Researcher: The target is a phage portal protein from Bacillus, possibly a single domain of it, and the binder is an 87-residue minibinder.

Target sequence: MQVYKYDENYIYEFPVVLEDDSPLPDHCTTIPPSDGLYIPKFNTKTKKWVESASEEYIDSLKPLDPEPSETEKLKKVVSDVIYQLMMEGVL

Starting binder sequence: SRREELERGLLEEIRAHPEFAGIVVESFEEYINENPENALEAYQFLTEIFYLFAKYGSPRERVEGRRAMIRLSKIFARFLERQKALQ

Predicted structure:
């Protein structure tokens, strides 16, 4: 099963994969973070992820989002890196 | 080590090309569909990489790292559901 860990300030950290039927660890939820949040913060009362980034922070980022231009070539690079890791016994 | 070299190389590419994170996520989904036996290890490796950006990166790198981890986690949650359905 997969759960989602947050820090002492309730900010999303990373997902955790557990054995099925594992007890829920402290500072984890089964509720996945929503798409589109800049700084996801978990509200333990409502059981929802909410935006905690300021308007100023979000405004500083919006004009700079790039668009992919050669996705197929870059996908091959990633596959090759993962394959090399498997050949060396890392994965 | 070779793993450390591959990790450093991937980190450098993501820093140089912020759009590369989205390409990594799309490539991951294709990879695990074709290689389900390696899905957990690939997932954990990529999650560690994006977590380093989310924790230690510039403000833009932190956003991109979190976005990538969230997208990876959705892909992997669907993968887990599919694996359970095959039992």
């Amino acid at each position: 099963m997969q759960v989602y860990k947050y820090d002492e300030n309730y900010i999303y950290e990373f997902p955790v994969v557990l054995e099925d039927d594992s007890p829920l660890p402290d500072h984890c939820t089964t509720i996945p973070p929503s798409d589109g949040l800049y700084i996801p913060k978990f509200n333990t009362k409502t059981k929802k992820w909410v935006e905690s980034a300021s308007e100023e922070y979000i405004d500083s980022l919006k004009p700079l989002d790039p668009e992919p231009s050669e996705t197929e070539k870059l996908k091959k690079v990633v596959s090759d890196v993962i394959y090399q890791l498997m050949m060396e016994g890392v994965l | 080590s070779r793993r450390e070299e591959l990790e450093r190389g991937l980190l450098e590419e993501i820093r140089a090309h912020p759009e590369f994170a989205g390409i990594v996520v799309e490539s991951f989904e294709e990879y695990i569909n074709e290689n389900p036996e390696n899905a957990l290890e690939a997932y954990q490796f990529l999650t560690e990489i994006f977590y380093l950006f989310a924790k230690y990166g510039s403000p833009r790198e932190r956003v991109e790292g979190r976005r990538a981890m969230i997208r990876l986690s959705k892909i992997f949650a669907r993968f887990l559901e599919r694996q359970k359905a095959l039992q």

What does the site look like?

Modeller: It has two main parts. Target strands and loops around Gln2, Phe14, Pro15, Val17 and Tyr38 form one, and a helical stretch exposing Leu74, Val78, Val81 and Leu85 forms the other. All structures and binding effects here are computed, not measured.

Researcher: Taking the start as the parent sequence, what do E64D and L80F do?

Modeller: Both sit in binder helix 4, where Glu64 has no lasting contact and Leu80 grazes target Gln2. Predicted affinity is about unchanged, so the parent sequence stays. Asp64 also lacks a partner and Phe80 only brushes target Asp20, so there is probably little to gain or lose.

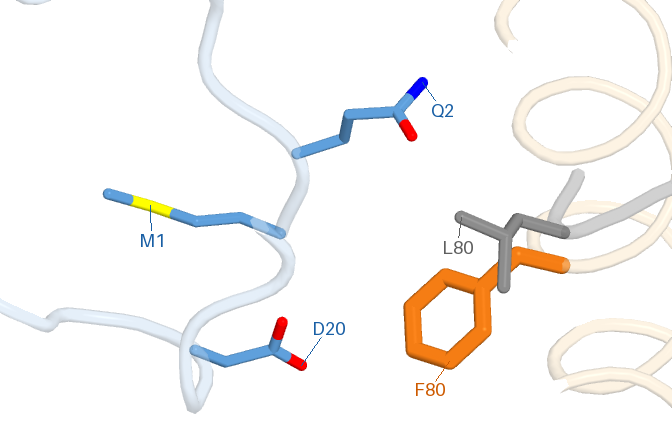
L80F near target Gln2 and Asp20, with the old side chain gray, the new one orange and target residues blue. These views use one predicted model apiece and draw its polar contacts as dashes; the text follows the consensus of the predictions, so the two can differ.

Researcher: What about E41R with S73Q?

Modeller: Glu41 in binder helix 3 rests against target Leu91. Ser73 in helix 4 touches target Pro15 and has a backbone hydrogen bond with Gln2. The calculation disfavors this mutant. Arg41 adds a hydrogen bond to the Leu91 backbone, while Gln73 reaches target Tyr4 and Tyr12 but leaves Pro15. Small serine may fit better, though either mutation could be responsible.

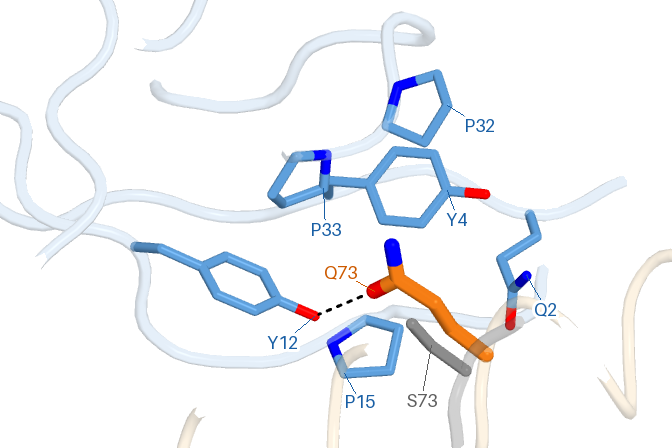
S73Q among target Gln2, Tyr4, Tyr12 and Pro15.

Researcher: And I23Y with E41M?

Modeller: Binder loop residue Ile23 contacts target Thr71, Leu74 and Lys75, and Glu41 meets target Leu91. The pair is predicted to be harmless, but is not kept. Tyr23 retains only Lys75, and Met41 moves to target Gly89, suggesting that the original contacts are dispensable.

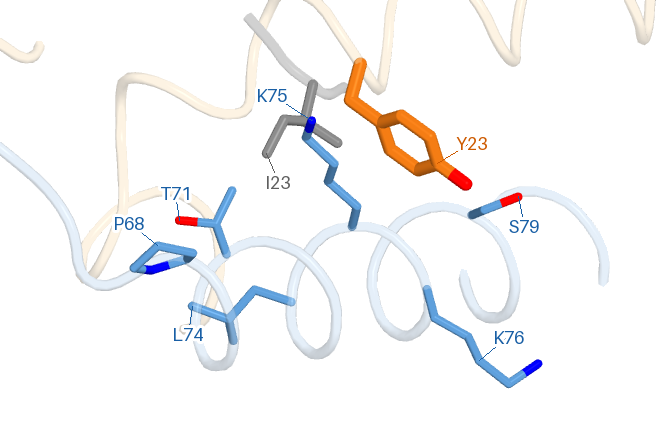
I23Y beside target Thr71, Leu74 and Lys75.

Researcher: How do R2V and E30S fare?

Modeller: Arg2 in binder helix 1 forms a salt bridge with target Glu88, and Glu30 in helix 2 forms one with target Lys75. Computed affinity hardly moves. Val2 still touches Glu88, but both bridges disappear, as does one from binder Glu26. Water competes for such charges, which may explain their small worth here.

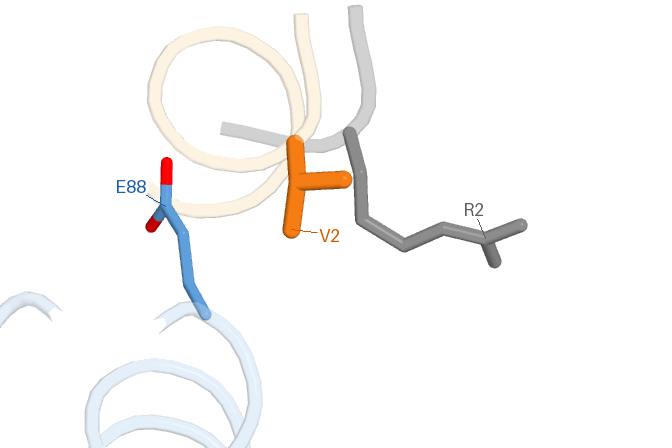
R2V next to target Glu88.

Researcher: What happens with R2N and Y43I?

Modeller: Besides the Arg2 bridge, this alters Tyr43 in binder helix 3, which hydrogen-bonds to target Gln2 and lies against Val17. Predicted affinity decreases. Asn2 hydrogen-bonds to target Glu88, but Ile43 scarcely reaches Gln2. Since the previous mutant tolerates losing Arg2, the missing tyrosine is the likelier cause.

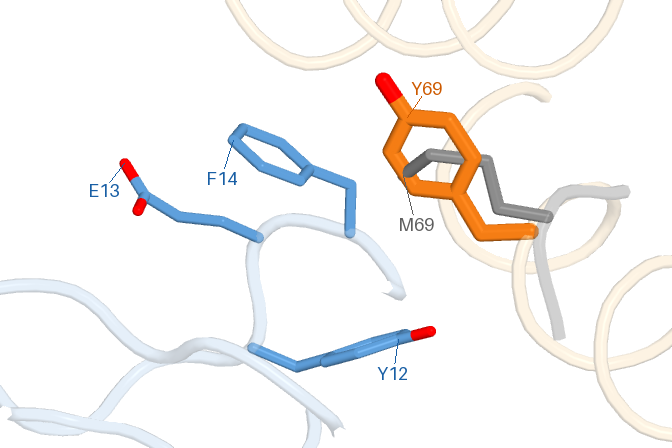
M69Y beside target Tyr12, Glu13 and Phe14.

Researcher: Before going on, where do M69Y and L80Y come in?

Modeller: That mutant falls just before R2N with Y43I in the series, on the same parent sequence. In binder helix 4, Met69 lies against target Phe14 and Leu80 grazes target Gln2. The pair is strongly disfavored by the calculation. No reliable binding arrangement emerges, so contacts cannot explain it. A rigid ring may not fit where flexible methionine does, but neither mutation is tested alone. Neither mutant is kept.

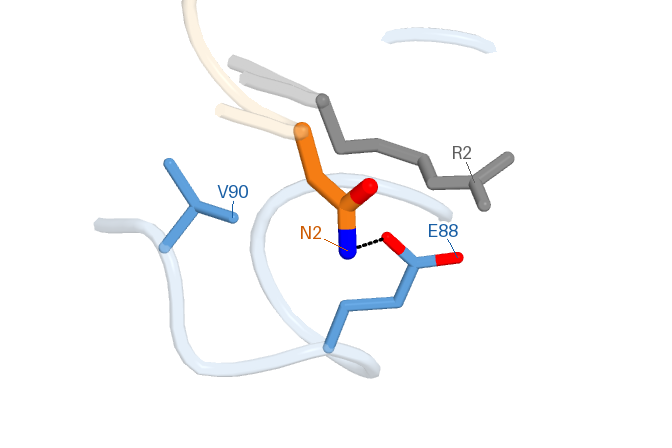
R2N near target Glu88 and Val90.

Researcher: What do V24T and F50Y do?

Modeller: Binder loop residue Val24 touches target Val78, while Phe50 in helix 3 has no consistent partner. Predicted affinity increases, and both mutations enter the parent sequence. The binder shifts, with Thr24 against target Lys75 and Tyr50 against target Leu74 and Val78, while the start of binder helix 1 loses contacts. Covering that hydrophobic patch may help, but the credit cannot be divided.

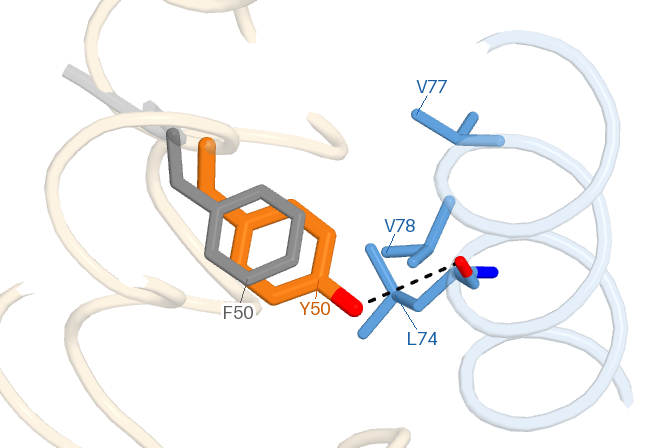
F50Y by target Leu74, Val77 and Val78, with the old binder laid onto the new pose.

Researcher: How about R67S and I70F?

Modeller: In binder helix 4, Arg67 hydrogen-bonds to the backbone of target Gly36, and Ile70 sits against target Tyr12 and Pro33. The pair is predicted to be harmful. Ser67 loses contact, Phe70 meets target Asp35 instead, and binder Lys74 loses its salt bridge to Asp35 as the pose shifts. The ring may be too bulky for the isoleucine's niche.

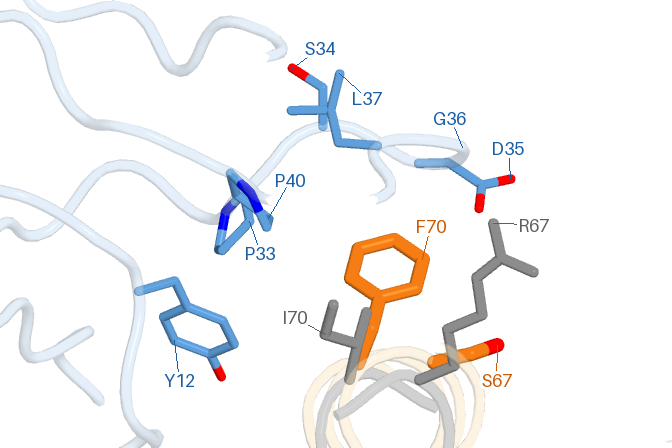
I70F and R67S with target Tyr12, Pro33, Asp35 and Gly36.

Researcher: And Y43K with F53I?

Modeller: In binder helix 3, Tyr43 covers target Gln2, Pro15 and Val17, and Phe53 contacts target Val77 and Val81. Predicted affinity decreases sharply. Lys43 keeps the Gln2 hydrogen bond but loses Pro15, and Ile53 trades both valines for target Leu74. Removing a ring from each part of the site probably costs too much packing.

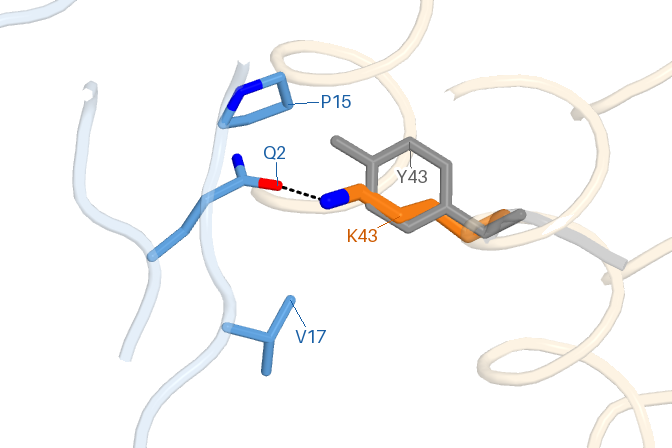
Y43K against target Gln2, Pro15 and Val17.

Researcher: What comes of R60M and V63W?

Modeller: In binder helix 4, Arg60 hydrogen-bonds to the backbone of target Leu61, and Val63 touches target Tyr38. The calculation is indifferent, so the parent sequence stands. In a shifted pose, Trp63 spans Tyr38 and Leu61, while Met60 touches target Leu61 and Glu70 without the hydrogen bond. A gain and a loss may cancel.

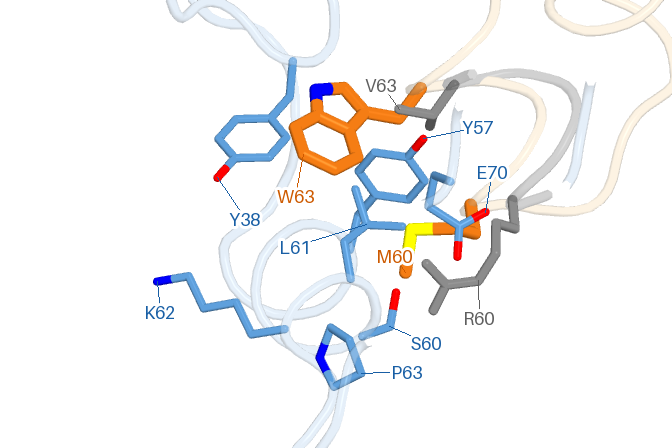
R60M and V63W near target Tyr38, Leu61 and Glu70.

Researcher: What about V63F with L80M?

Modeller: Binder Val63 again starts on target Tyr38, and Leu80 at the edge of target Gln2. This mutant is favored by the calculation and becomes the parent sequence. Phe63 spans target Tyr38 and Leu61, and Met80 settles against Gln2. The pose shifts too, bringing binder Leu11 and Ile14 onto target Leu85. Broader hydrophobic contact is a plausible reason, though neither mutation is isolated.

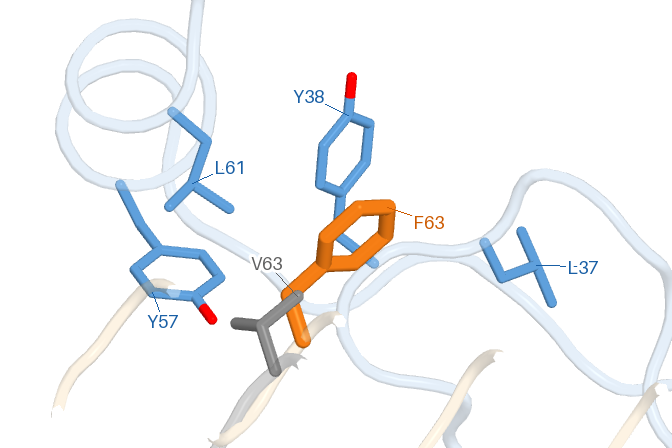
V63F among target Tyr38, Tyr57 and Leu61.

Researcher: How do I14Y and Y50S compare?

Modeller: Ile14 in binder helix 1 contacts target Val81, Ile82 and Leu85, and Tyr50 touches target Leu74. Predicted affinity stays about level, and neither mutation is kept. The binder shifts, Tyr14 adds target Val78, and Ser50 loses contact. Either one ring compensates for the other, or Tyr50 matters little in this background.

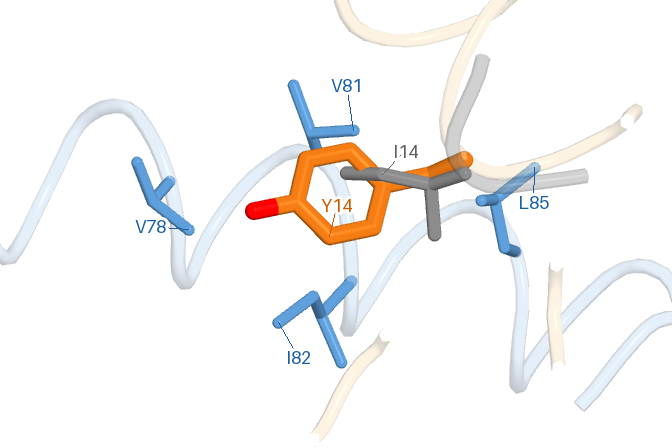
I14Y facing target Val78, Val81, Ile82 and Leu85.

Researcher: And T47V with R62L?

Modeller: Thr47 in binder helix 3 rests on target Pro15, and Arg62 in helix 4 just brushes target Tyr57. The pair is predicted to be helpful and joins the parent sequence. Val47 and Leu62 keep the same partners, so contacts explain little, although binder Met69 now also reaches Pro15. Replacing threonine's hydroxyl with a methyl may suit the nonpolar proline ring.

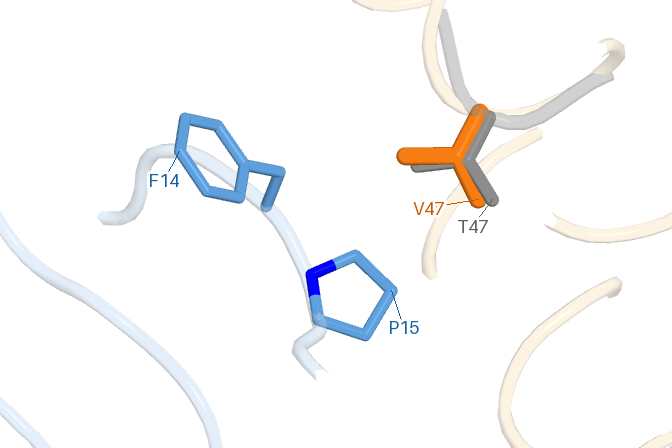
T47V beside target Phe14 and Pro15.

Researcher: What do R3Y and F53W do?

Modeller: Arg3 in binder helix 1 skims target Val77, while Phe53 now nestles among target Leu74, Val77 and Val78. The calculation strongly disfavors the mutant. Tyr3 hydrogen-bonds to target Glu70, Trp53 exchanges Val77 for target Lys75, and binder Leu10 and Ile14 lose target Val81. The larger rings may disturb how helix 1 lies along the target.

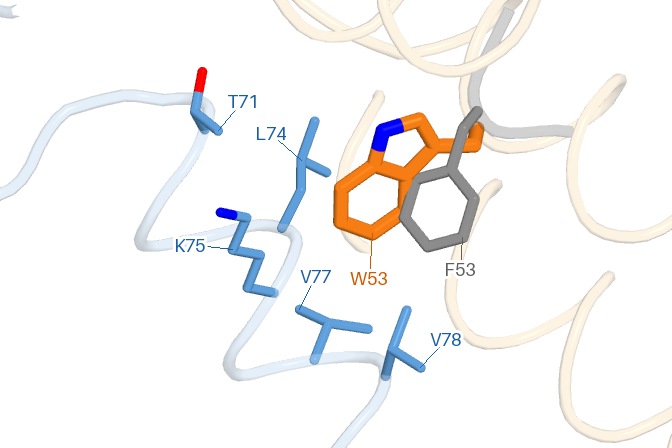
F53W among target Leu74, Lys75, Val77 and Val78.

Researcher: How about R60W and K74Y?

Modeller: In binder helix 4, Arg60 bonds to the target Leu61 backbone and pairs with Glu67, while Lys74 pairs with target Asp35. Predicted affinity decreases greatly. The mutant has no dependable placement, so its contacts are unknown. Since R60M is tolerated in an earlier background, tryptophan's bulk or the loss of Lys74 may matter more than losing the arginine.

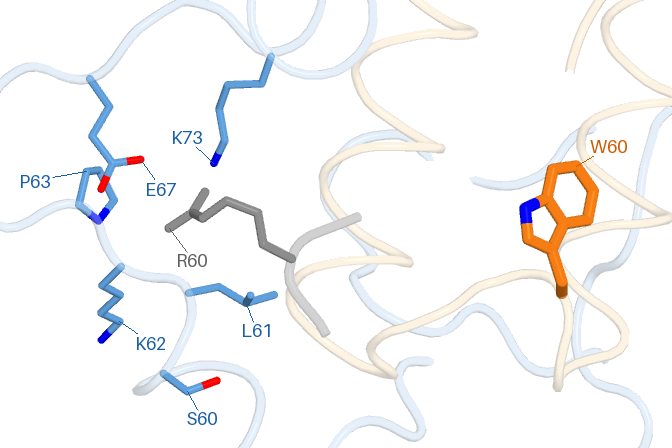
R60W near target Leu61, Glu67 and Lys73, with the mutant laid onto the parent's pose.

Researcher: What happens with F53Y and A68L?

Modeller: Binder Phe53 occupies the patch of target Leu74, Val77 and Val78, and Ala68 in helix 4 lightly touches target Glu70. This is predicted to be harmful. Neither new residue holds a contact, and binder Tyr50 loses Leu74. A hydroxyl may be unwelcome on that nonpolar patch, though Leu68 could contribute.

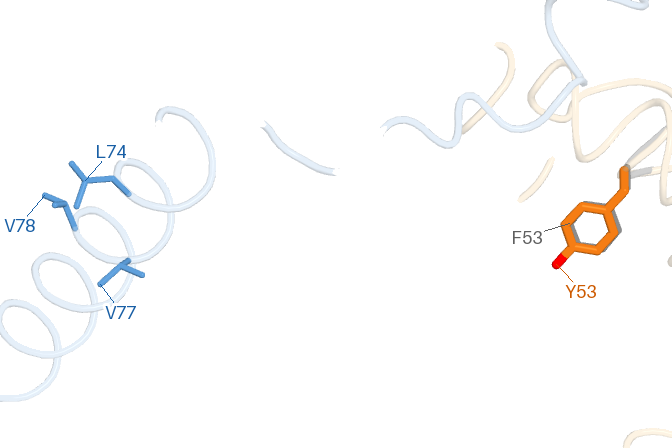
F53Y by target Leu74, Val77 and Val78.

Researcher: And V25S with K84T?

Modeller: Val25 in binder helix 2 grazes target Thr71, and Lys84 in helix 4 forms a salt bridge with target Asp20. Computed affinity decreases. Ser25 still grazes Thr71, but Thr84 has no partner, and binder Pro59 loses its packing against target Tyr57. The missing bridge is a reasonable suspect, though serine might also unsettle the binder.

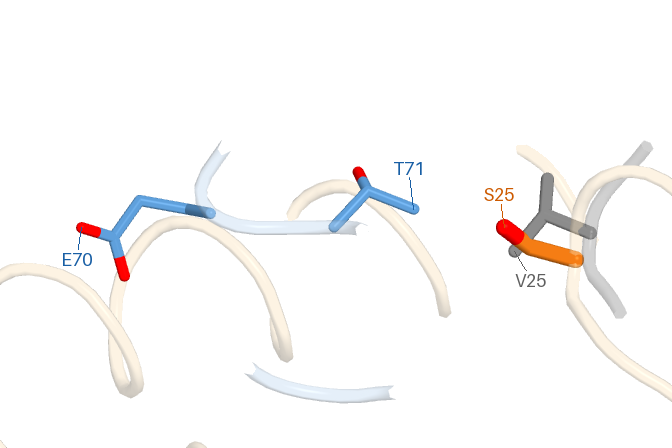
V25S near target Glu70 and Thr71.

Researcher: What about R67Y and R71H?

Modeller: Both arginines, in binder helix 4, now form salt bridges with target Glu70. The pair is predicted to be very harmful. Neither replacement keeps a contact, the pose shifts, and binder Leu10 and Leu11 come off target Val81. The positive charges probably help hold the target helix against the binder.

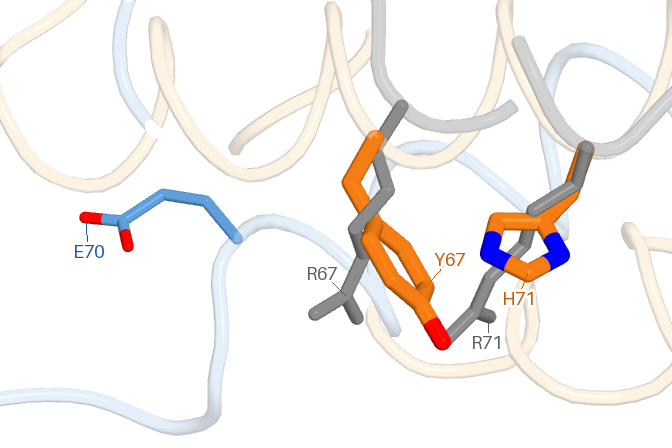
R67Y and R71H beside target Glu70.

Researcher: Which design is best overall?

Modeller: The one carrying V24T, T47V, F50Y, R62L, V63F and L80M. The calculation strongly favors it over the start, and its interface is predicted with confidence.

Final binder sequence: SRREELERGLLEEIRAHPEFAGITVESFEEYINENPENALEAYQFLVEIYYLFAKYGSPRELFEGRRAMIRLSKIFARFMERQKALQ

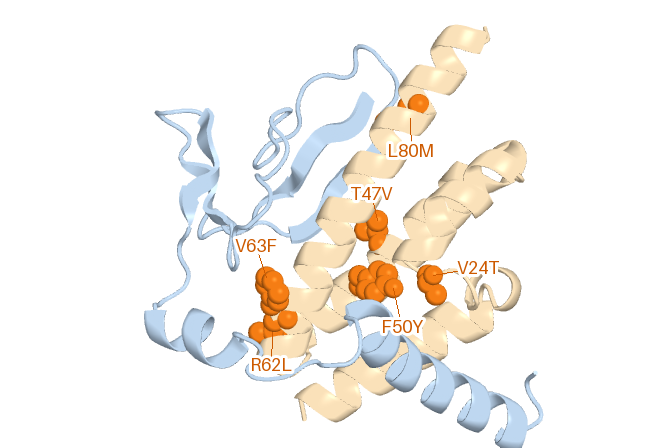
The whole final complex, with the target pale blue, the binder pale orange and side chains that differ from the start as orange spheres.

Researcher: What does this target want from a binder?

Modeller: The predictions favor hydrophobic coverage of both parts of the site. On the strands, binder Tyr43 supplies a ring and a hydrogen bond, supported by nonpolar Val47, Met69 and Ile70 and a small Ser73. Binder Phe63 spans target Tyr38 and Leu61. Along the target helix, the favored arrangement has phenylalanine at binder position 53 and aliphatic side chains at 10, 11 and 14.

They also favor positive charges facing target acids: binder Arg67 and Arg71 opposite Glu70, Lys74 opposite Asp35, and Lys84 opposite Asp20. The starting salt bridges from binder positions 2 and 30 appear expendable.

The predictions argue against removing the ring at binder position 43, resizing or adding polarity to 53, enlarging 69, 70 or 73, and stripping those helix 4 charges. Every mutant changes two residues, so each preference at a single position remains an inference.